# Reshaping a minibinder against a putative pre-16S rRNA nuclease

The site on this bacterial putative pre-16S rRNA nuclease mixes aromatic and aliphatic side chains with glutamines, threonines and charged residues. A binder must cover the greasy surfaces without stranding polar groups that would otherwise bond to water.

Target sequence: MGFTALAFDFGTRSIGCAVGQSITGTAQALPAFKAQDGIPNWDAIEKCLREWAPRVIVVGLPLNMDGTEQPLTLRARKFANRLQGRFNIPVQLQDERLTTTEARDEIFSRGGFRALNKSKVDGISACLILESWFASGVFEE

Starting binder, 67 residues: QYTEEEFQEMLEALDELDADVLAANLRLVKAERGGSAAEQRRALEELQRLTEEERQLIYMIRDAYYQ

Here is the predicted structure of the unmutated complex.
């Protein structure tokens, strides 16, 4: 049984976004949301969630390579909590270190090739987050 | 094996296919909200077909880029 998921790549000035289907295990970049000190236009986020009707939201967790948290990690957790509180959609965190080098290169190649002709590259990290989450198989919780 | 012109045509095709995949994704979401089981199946099959086409095109572009 398949479902739609959305992923966010949190940043203090821009929040990347991607949508995907569990059945295909693939993700597609959506336009990023502008943010001011980590605060997006929440009405724009709500409109996106209403349009795509995801069953789960995935937020990337930007840990240091040794697994320790950095200031951005705490901000990403806070963003995830705000999503849960505002929209009551299950939110899961995805450790961004879990992507294999081969999977990362393949996804970045897709985005990089698009950049040669278009400026739609700001959702590539969100695609990586979502496709890694699909590959992990944890979505059956 | 590919000329520069052929490579650019592949990139343009990828952009068009990307738009088709996104539209198919949205059709599936809409079918799940109010469509019949047959409509849902058709939307899913279309998305799967387009996603596989996108994957194959990306492999071709990757080969051309690294050749």
């Amino acid at each position: 049984m398949g479902f739609t998921a959305l992923a966010f790549d949190f940043g203090t000035r821009s929040i990347g976004c991607a949508v995907g289907q569990s059945i295909t295990g693939t993700a597609q970049a959506l336009p990023a949301f502008k943010a001011q000190d980590g605060i997006p236009n929440w009405d724009a986020i709500e409109k996106c969630l209403r349009e795509w009707a995801p069953r789960v939201i995935v937020v990337g967790l930007p840990l240091n390579m040794d697994g320790t948290e950095q200031p951005l990690t705490l901000r990403a957790r806070k963003f995830a909590n705000r999503l849960q509180g505002r929209f009551n959609i299950p939110v899961q965190l995805q450790d961004e270190r879990l992507t294999t080098t081969e999977a990362r290169d393949e996804i970045f190649s897709r985005g990089g090739f698009r950049a040669l002709n278009k400026s739609k590259v700001d959702g590539i990290s969100a695609c990586l987050i979502l496709e890694s989450w699909f590959a992990s198989g944890v979505f059956e919780e | 094996q590919y000329t520069e012109e052929e490579f650019q045509e592949m990139l343009e095709a990828l952009d068009e296919l990307d738009a088709d995949v996104l539209a198919a994704n949205l059709r599936l979401v809409k079918a799940e909200r109010g469509g019949s089981a047959a409509e849902q199946r058709r939307a899913l099959e279309e998305l799967q077909r387009l996603t596989e086409e996108e994957r194959q095109l990306i492999y071709m572009i990757r080969d051309a880029y690294y050749q």

The binder's first helix lies against target Gln21, Gln28 and Trp52, and its second against target Ile23, Thr24 and Thr26. Both reach the target loop carrying Phe113 and Arg114. All structures and outcomes here are computed rather than measured, so real binding may differ. Each mutant is compared with the parent, the best design up to that point.

## p.Asp18Lys + p.Asn25Gln

When p.Asp18Lys + p.Asn25Gln is introduced, the predicted complex is much tighter, and this mutant becomes the parent. Binder position 25 trades a hydrogen bond to target Gln21 for one to the Gly20 backbone, adding contact with Val19 while keeping Trp52. Position 18 loses a salt bridge to target Arg114 and now sits against the like-charged Arg110. Glutamine's longer reach is a plausible benefit, but neither substitution is tested alone.

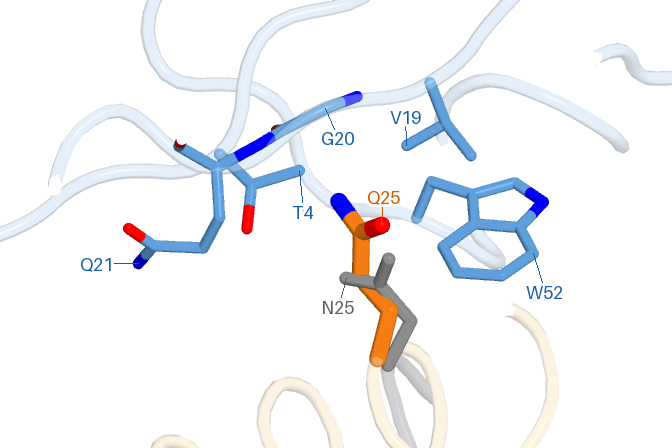
p.Asn25Gln, with the old side chain gray, the new one orange, and target Thr4, Val19, Gly20, Gln21 and Trp52 blue. Dashes in these pictures mark polar contacts in a single prediction; the text follows the consensus of the predictions, so the two can differ.

## p.Leu22Lys + p.Arg33Gln

Predicted affinity after p.Leu22Lys + p.Arg33Gln stands far below that of the parent. In the parent, Leu22 nestles among target Gln28, Leu30 and Trp52, and Arg33 hydrogen-bonds to the target's Arg50 backbone. The mutant cannot be placed reliably, so a penalty for burying lysine's charge is only a guess.

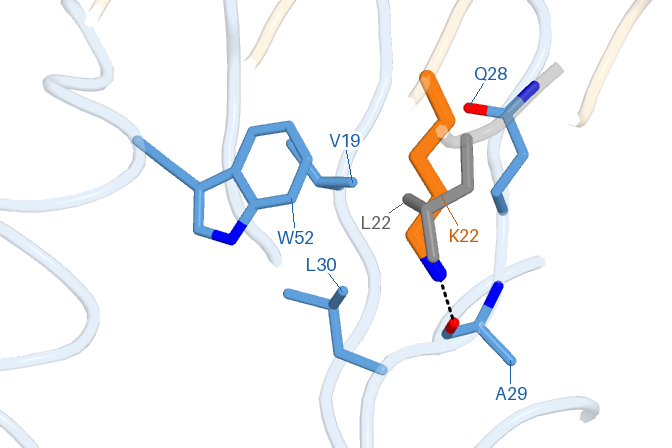
p.Leu22Lys with target Gln28, Leu30 and Trp52.

## p.Lys18His

With p.Lys18His, the binder is expected to bind much less tightly. Histidine stays against target Arg110, removes the like-charge pairing and adds a hydrogen bond to target Gln28. These changes look favorable and do not explain the loss.

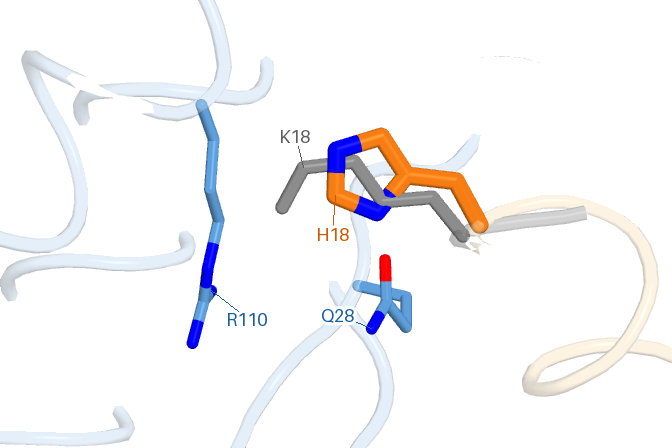
p.Lys18His with target Gln28 and Arg110.

## p.Leu14His

The modeled complex suggests that p.Leu14His leaves binding about unchanged, so the parent stays. Leucine only grazes target Ser109 and Arg110. Histidine rests against Arg110, but binder Lys18 stops doing so, and the two effects may cancel.

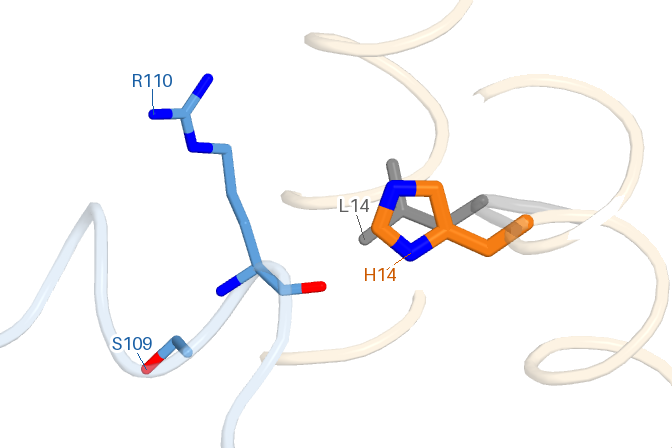
p.Leu14His with target Ser109 and Arg110.

## p.Val21Glu + p.Gln48Lys

After p.Val21Glu + p.Gln48Lys, the binder is predicted to bind far more loosely. Glutamate keeps valine's contact with target Gln28 and adds a hydrogen bond, but binder Glu54 loses its own bond to that residue. Lysine largely gives up glutamine's contact with target Ile23, and binder Gln25 slips off target Val19. Either substitution could be responsible.

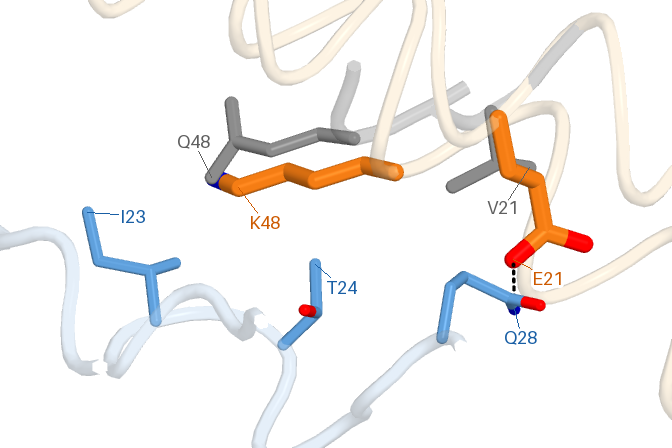
p.Val21Glu + p.Gln48Lys with target Ile23, Thr24 and Gln28.

## p.Arg62Asn

When p.Arg62Asn is introduced, the computed complex is about as tight, and the parent is retained. Arginine forms a salt bridge with target Glu106, hydrogen-bonds to Ser109 and touches Asp105, whereas asparagine finds no lasting partner. Such polar contacts may barely repay the cost of displacing water.

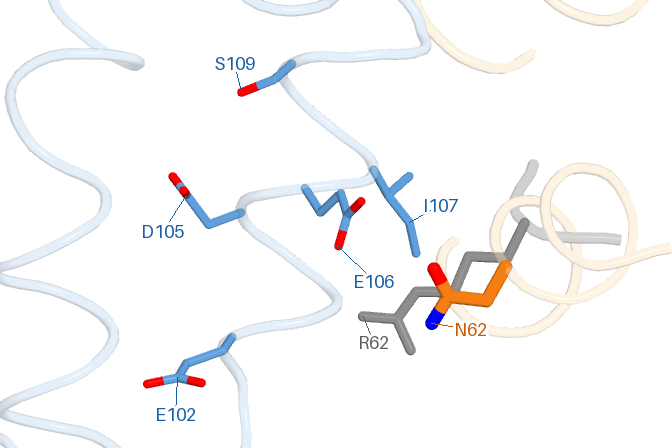
p.Arg62Asn with target Asp105, Glu106 and Ser109.

## p.Gln25Asn + p.Leu26Met

Modeled affinity after p.Gln25Asn + p.Leu26Met falls far below the parent's. The shorter amide bonds to target Gln21 and Gln28 but gives up Val19 and the Gly20 backbone. Methionine keeps leucine's contact with target Trp52 and adds Glu51. The lost contacts point to position 25, without isolating it.

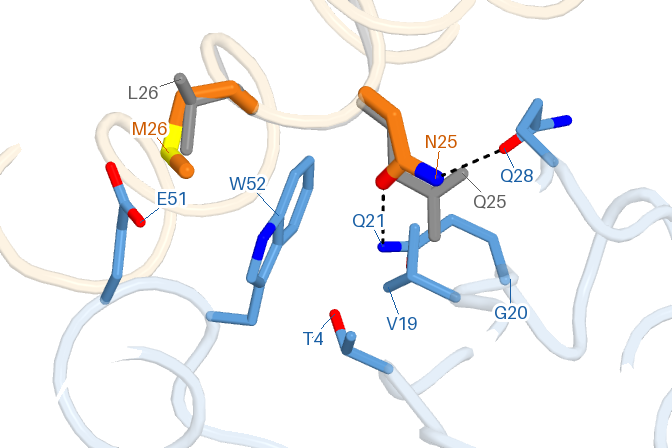
p.Gln25Asn + p.Leu26Met with target Val19, Gly20, Gln21, Gln28, Glu51 and Trp52.

## p.Thr51Ser + p.Tyr66Lys

With p.Thr51Ser + p.Tyr66Lys, binding is expected to be much weaker. Serine lacks threonine's methyl group and keeps target Thr24 but loses Thr26. Tyrosine only brushes target Asp105, and lysine makes no stable contact. Lost packing may matter, though the two effects cannot be separated.

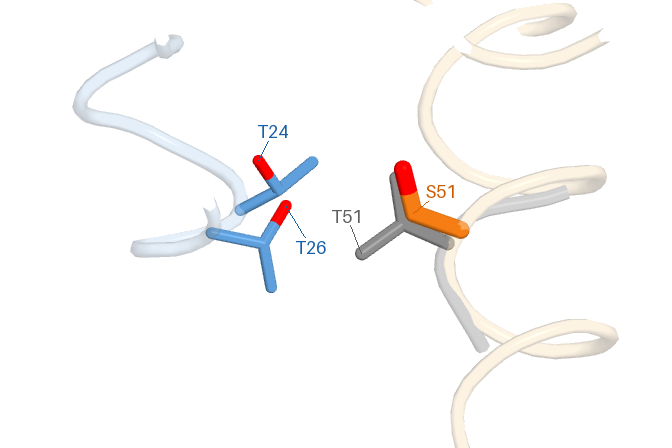
p.Thr51Ser with target Thr24 and Thr26.

## p.Leu26Pro + p.Leu44Ile

Modeling suggests that p.Leu26Pro + p.Leu44Ile greatly loosens binding. The parent's Leu26 and Leu44 touch target Trp52 and Ile23 respectively, but the mutant yields no trustworthy arrangement to compare. Proline lacks the backbone hydrogen that a helix needs and may distort the first helix. Isoleucine also suits helices less well than leucine.

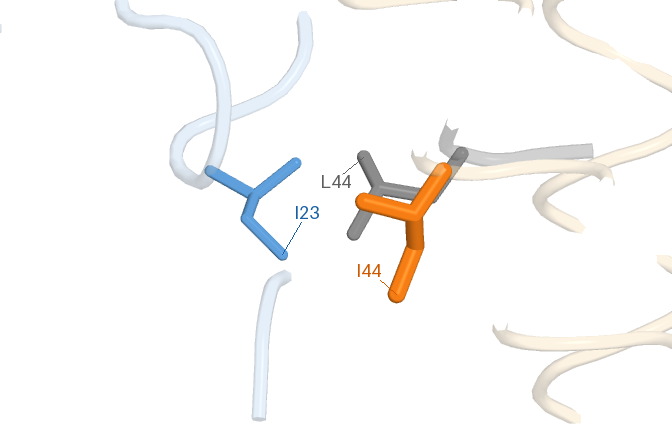
p.Leu44Ile with target Ile23.

## p.Leu26Met + p.Ile58Arg

After p.Leu26Met + p.Ile58Arg, the binder is predicted to bind tighter, and both substitutions are carried forward. Methionine again spans target Glu51 and Trp52. Where isoleucine scarcely reaches the target, arginine forms a salt bridge with Glu106 and lies along Ser109 and Arg110, despite the latter's like charge. Either may supply the gain. Methionine's presence here also strengthens the suspicion that binder Asn25 causes the earlier loss.

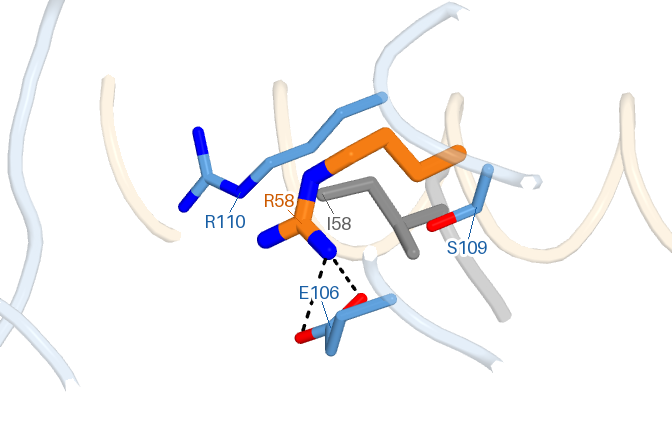
p.Ile58Arg with target Glu106, Ser109 and Arg110.

## p.Leu17Ile

When p.Leu17Ile is introduced, predicted binding is essentially no different, and the substitution is not kept. Neither side chain consistently touches the target, which fits a neutral result.

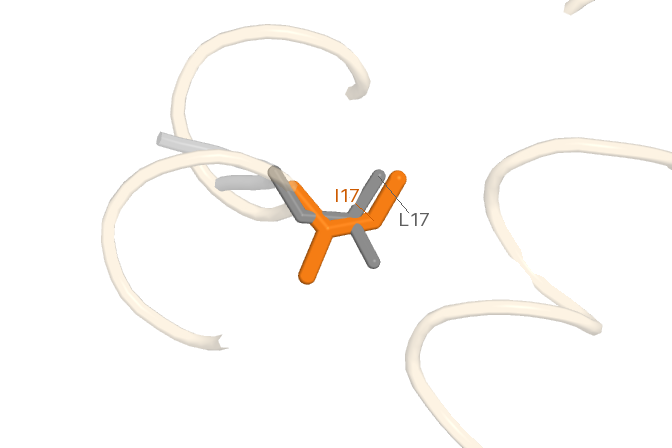
p.Leu17Ile, with no target residue near enough to draw.

## p.Leu11Asp

Computed affinity after p.Leu11Asp stands roughly level with that of the parent, which stays. Leucine only skims target Arg114, while aspartate forms a salt bridge with it and bonds to the target backbone at Phe113 and Arg114. Dehydrating the carboxylate may offset these gains, as may the lost bridge between binder Arg62 and target Asp105.

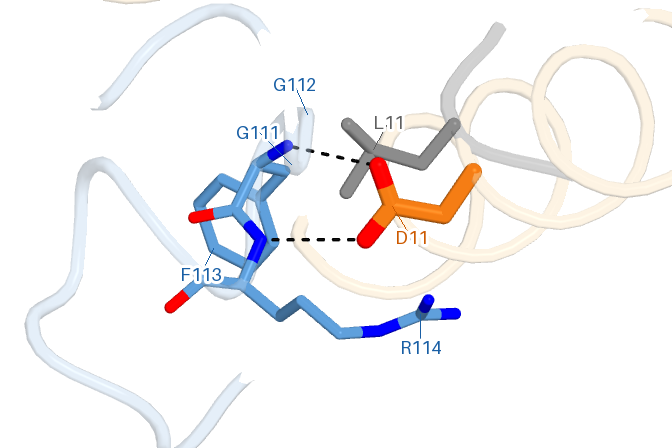
p.Leu11Asp with target Phe113 and Arg114.

## p.Asp15Gln + p.Val29Trp

With p.Asp15Gln + p.Val29Trp, the binder is expected to bind far less tightly. In the parent, aspartate pairs with target Arg114 and valine sits against target Trp52. Removing the charge or crowding Trp52 could each hurt, but the mutant's placement is too uncertain to tell.

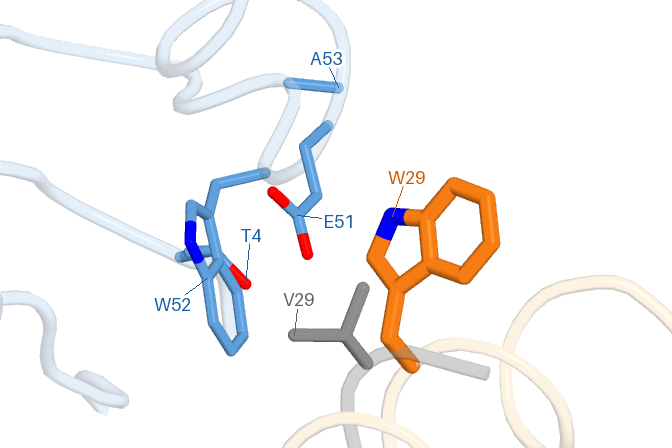
p.Val29Trp with target Thr4, Glu51, Trp52 and Ala53.

## p.Lys18Ser

The modeled complex suggests that p.Lys18Ser tightens binding, and this mutant becomes the parent. Lysine lies against target Gln28 with its charge near Arg110, whereas serine hardly touches Gln28. Binder Arg58 gains a hydrogen bond to the target's Arg110 backbone, and binder Arg62 shifts from target Asp105 to Phe113. A small, neutral residue may relieve repulsion and let nearby side chains settle.

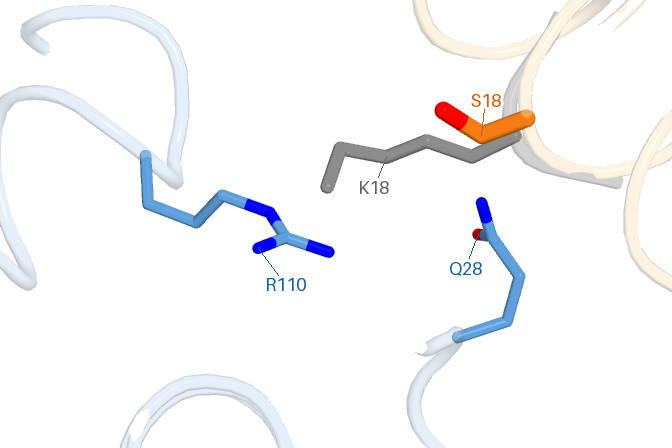
p.Lys18Ser with target Gln28 and Arg110.

## p.Ser18Tyr

After p.Ser18Tyr, predicted binding is much looser. Tyrosine reaches target Arg114, which serine does not, but binder Leu22 loses target Gln28, and binder Leu11 moves from target Gly112 and Arg114 to Phe113. Together with the histidine result, this suggests that rigid rings fit here less well than flexible lysine or small serine.

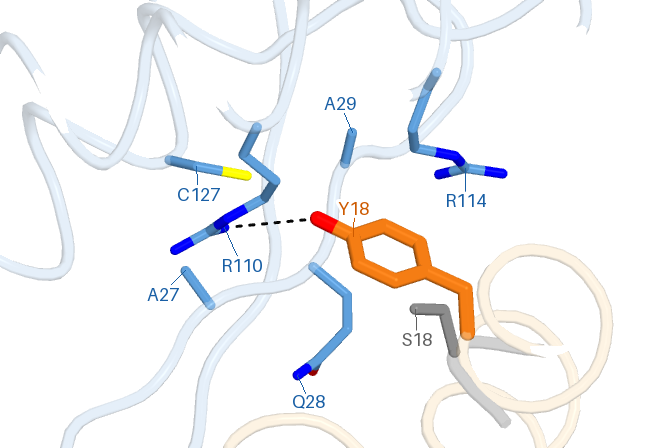
p.Ser18Tyr with target Gln28, Arg110 and Arg114.

## p.Thr51His + p.Arg58Asp

When p.Thr51His + p.Arg58Asp is introduced, the modeled complex is far weaker. Histidine preserves threonine's contacts with target Thr24 and Thr26. Aspartate still touches target Arg110 but lacks arginine's bond to its backbone. Binder Leu11 and Leu22 also lose contacts, suggesting a wider shift that either substitution could cause.

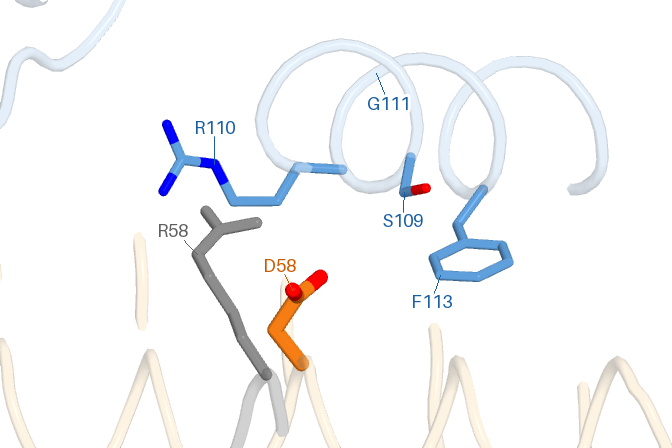
p.Arg58Asp with target Ser109, Arg110, Gly111 and Phe113.

## p.Arg58Glu

Predicted affinity after p.Arg58Glu stands below that of the parent, so arginine stays. Glutamate forms salt bridges with target Arg110 and Arg114, but the backbone hydrogen bond disappears, and binder Leu11 and Asp15 lose their hold on Arg114. The new acid may compete for a partner that the binder already uses.

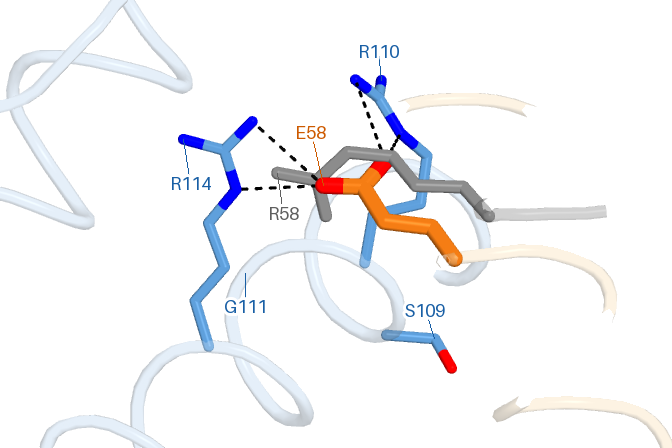
p.Arg58Glu with target Arg110 and Arg114.

## The resulting design

The best design carries p.Asp18Ser + p.Asn25Gln + p.Leu26Met + p.Ile58Arg. It is predicted to bind much more tightly than the starting binder, and its interface is modeled with confidence.

Final sequence: QYTEEEFQEMLEALDELSADVLAAQMRLVKAERGGSAAEQRRALEELQRLTEEERQLRYMIRDAYYQ

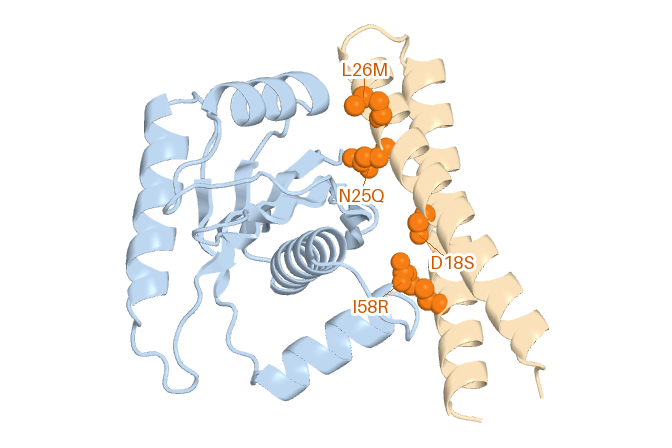
The whole final complex, with the target pale blue, the binder pale orange and the substituted side chains as orange spheres.

## What this target wants from a binder

Around target Trp52, the predictions favor moderately sized nonpolar side chains at binder positions 22, 26 and 29, with glutamine at 25 reaching the target's Gly20 backbone. The favored design also keeps binder Val21 and Glu54 at target Gln28, and binder Leu44, Leu47, Gln48 and Thr51 along target Ile23, Thr24 and Thr26. Support for these choices comes from contacts and paired substitutions, so individual contributions remain uncertain.

Near target Arg110, single substitutions favor small, neutral serine at binder position 18 and arginine over glutamate at 58, perhaps because it can donate a hydrogen bond to the target backbone. Binder Asp15 pairs with target Arg114, while binder Ile61, Arg62, Tyr65 and Tyr66 surround target Phe113. Binder positions 11, 14, 17 and 62 tolerate the substitutions tried in earlier parents.

The predictions argue against rings at binder position 18 and acids at 58 and, less conclusively, against charge at 21 or 22, a shorter amide at 25, proline at 26 and bulk at 29. On this surface, a new salt bridge or hydrogen bond is best judged together with the contacts it displaces.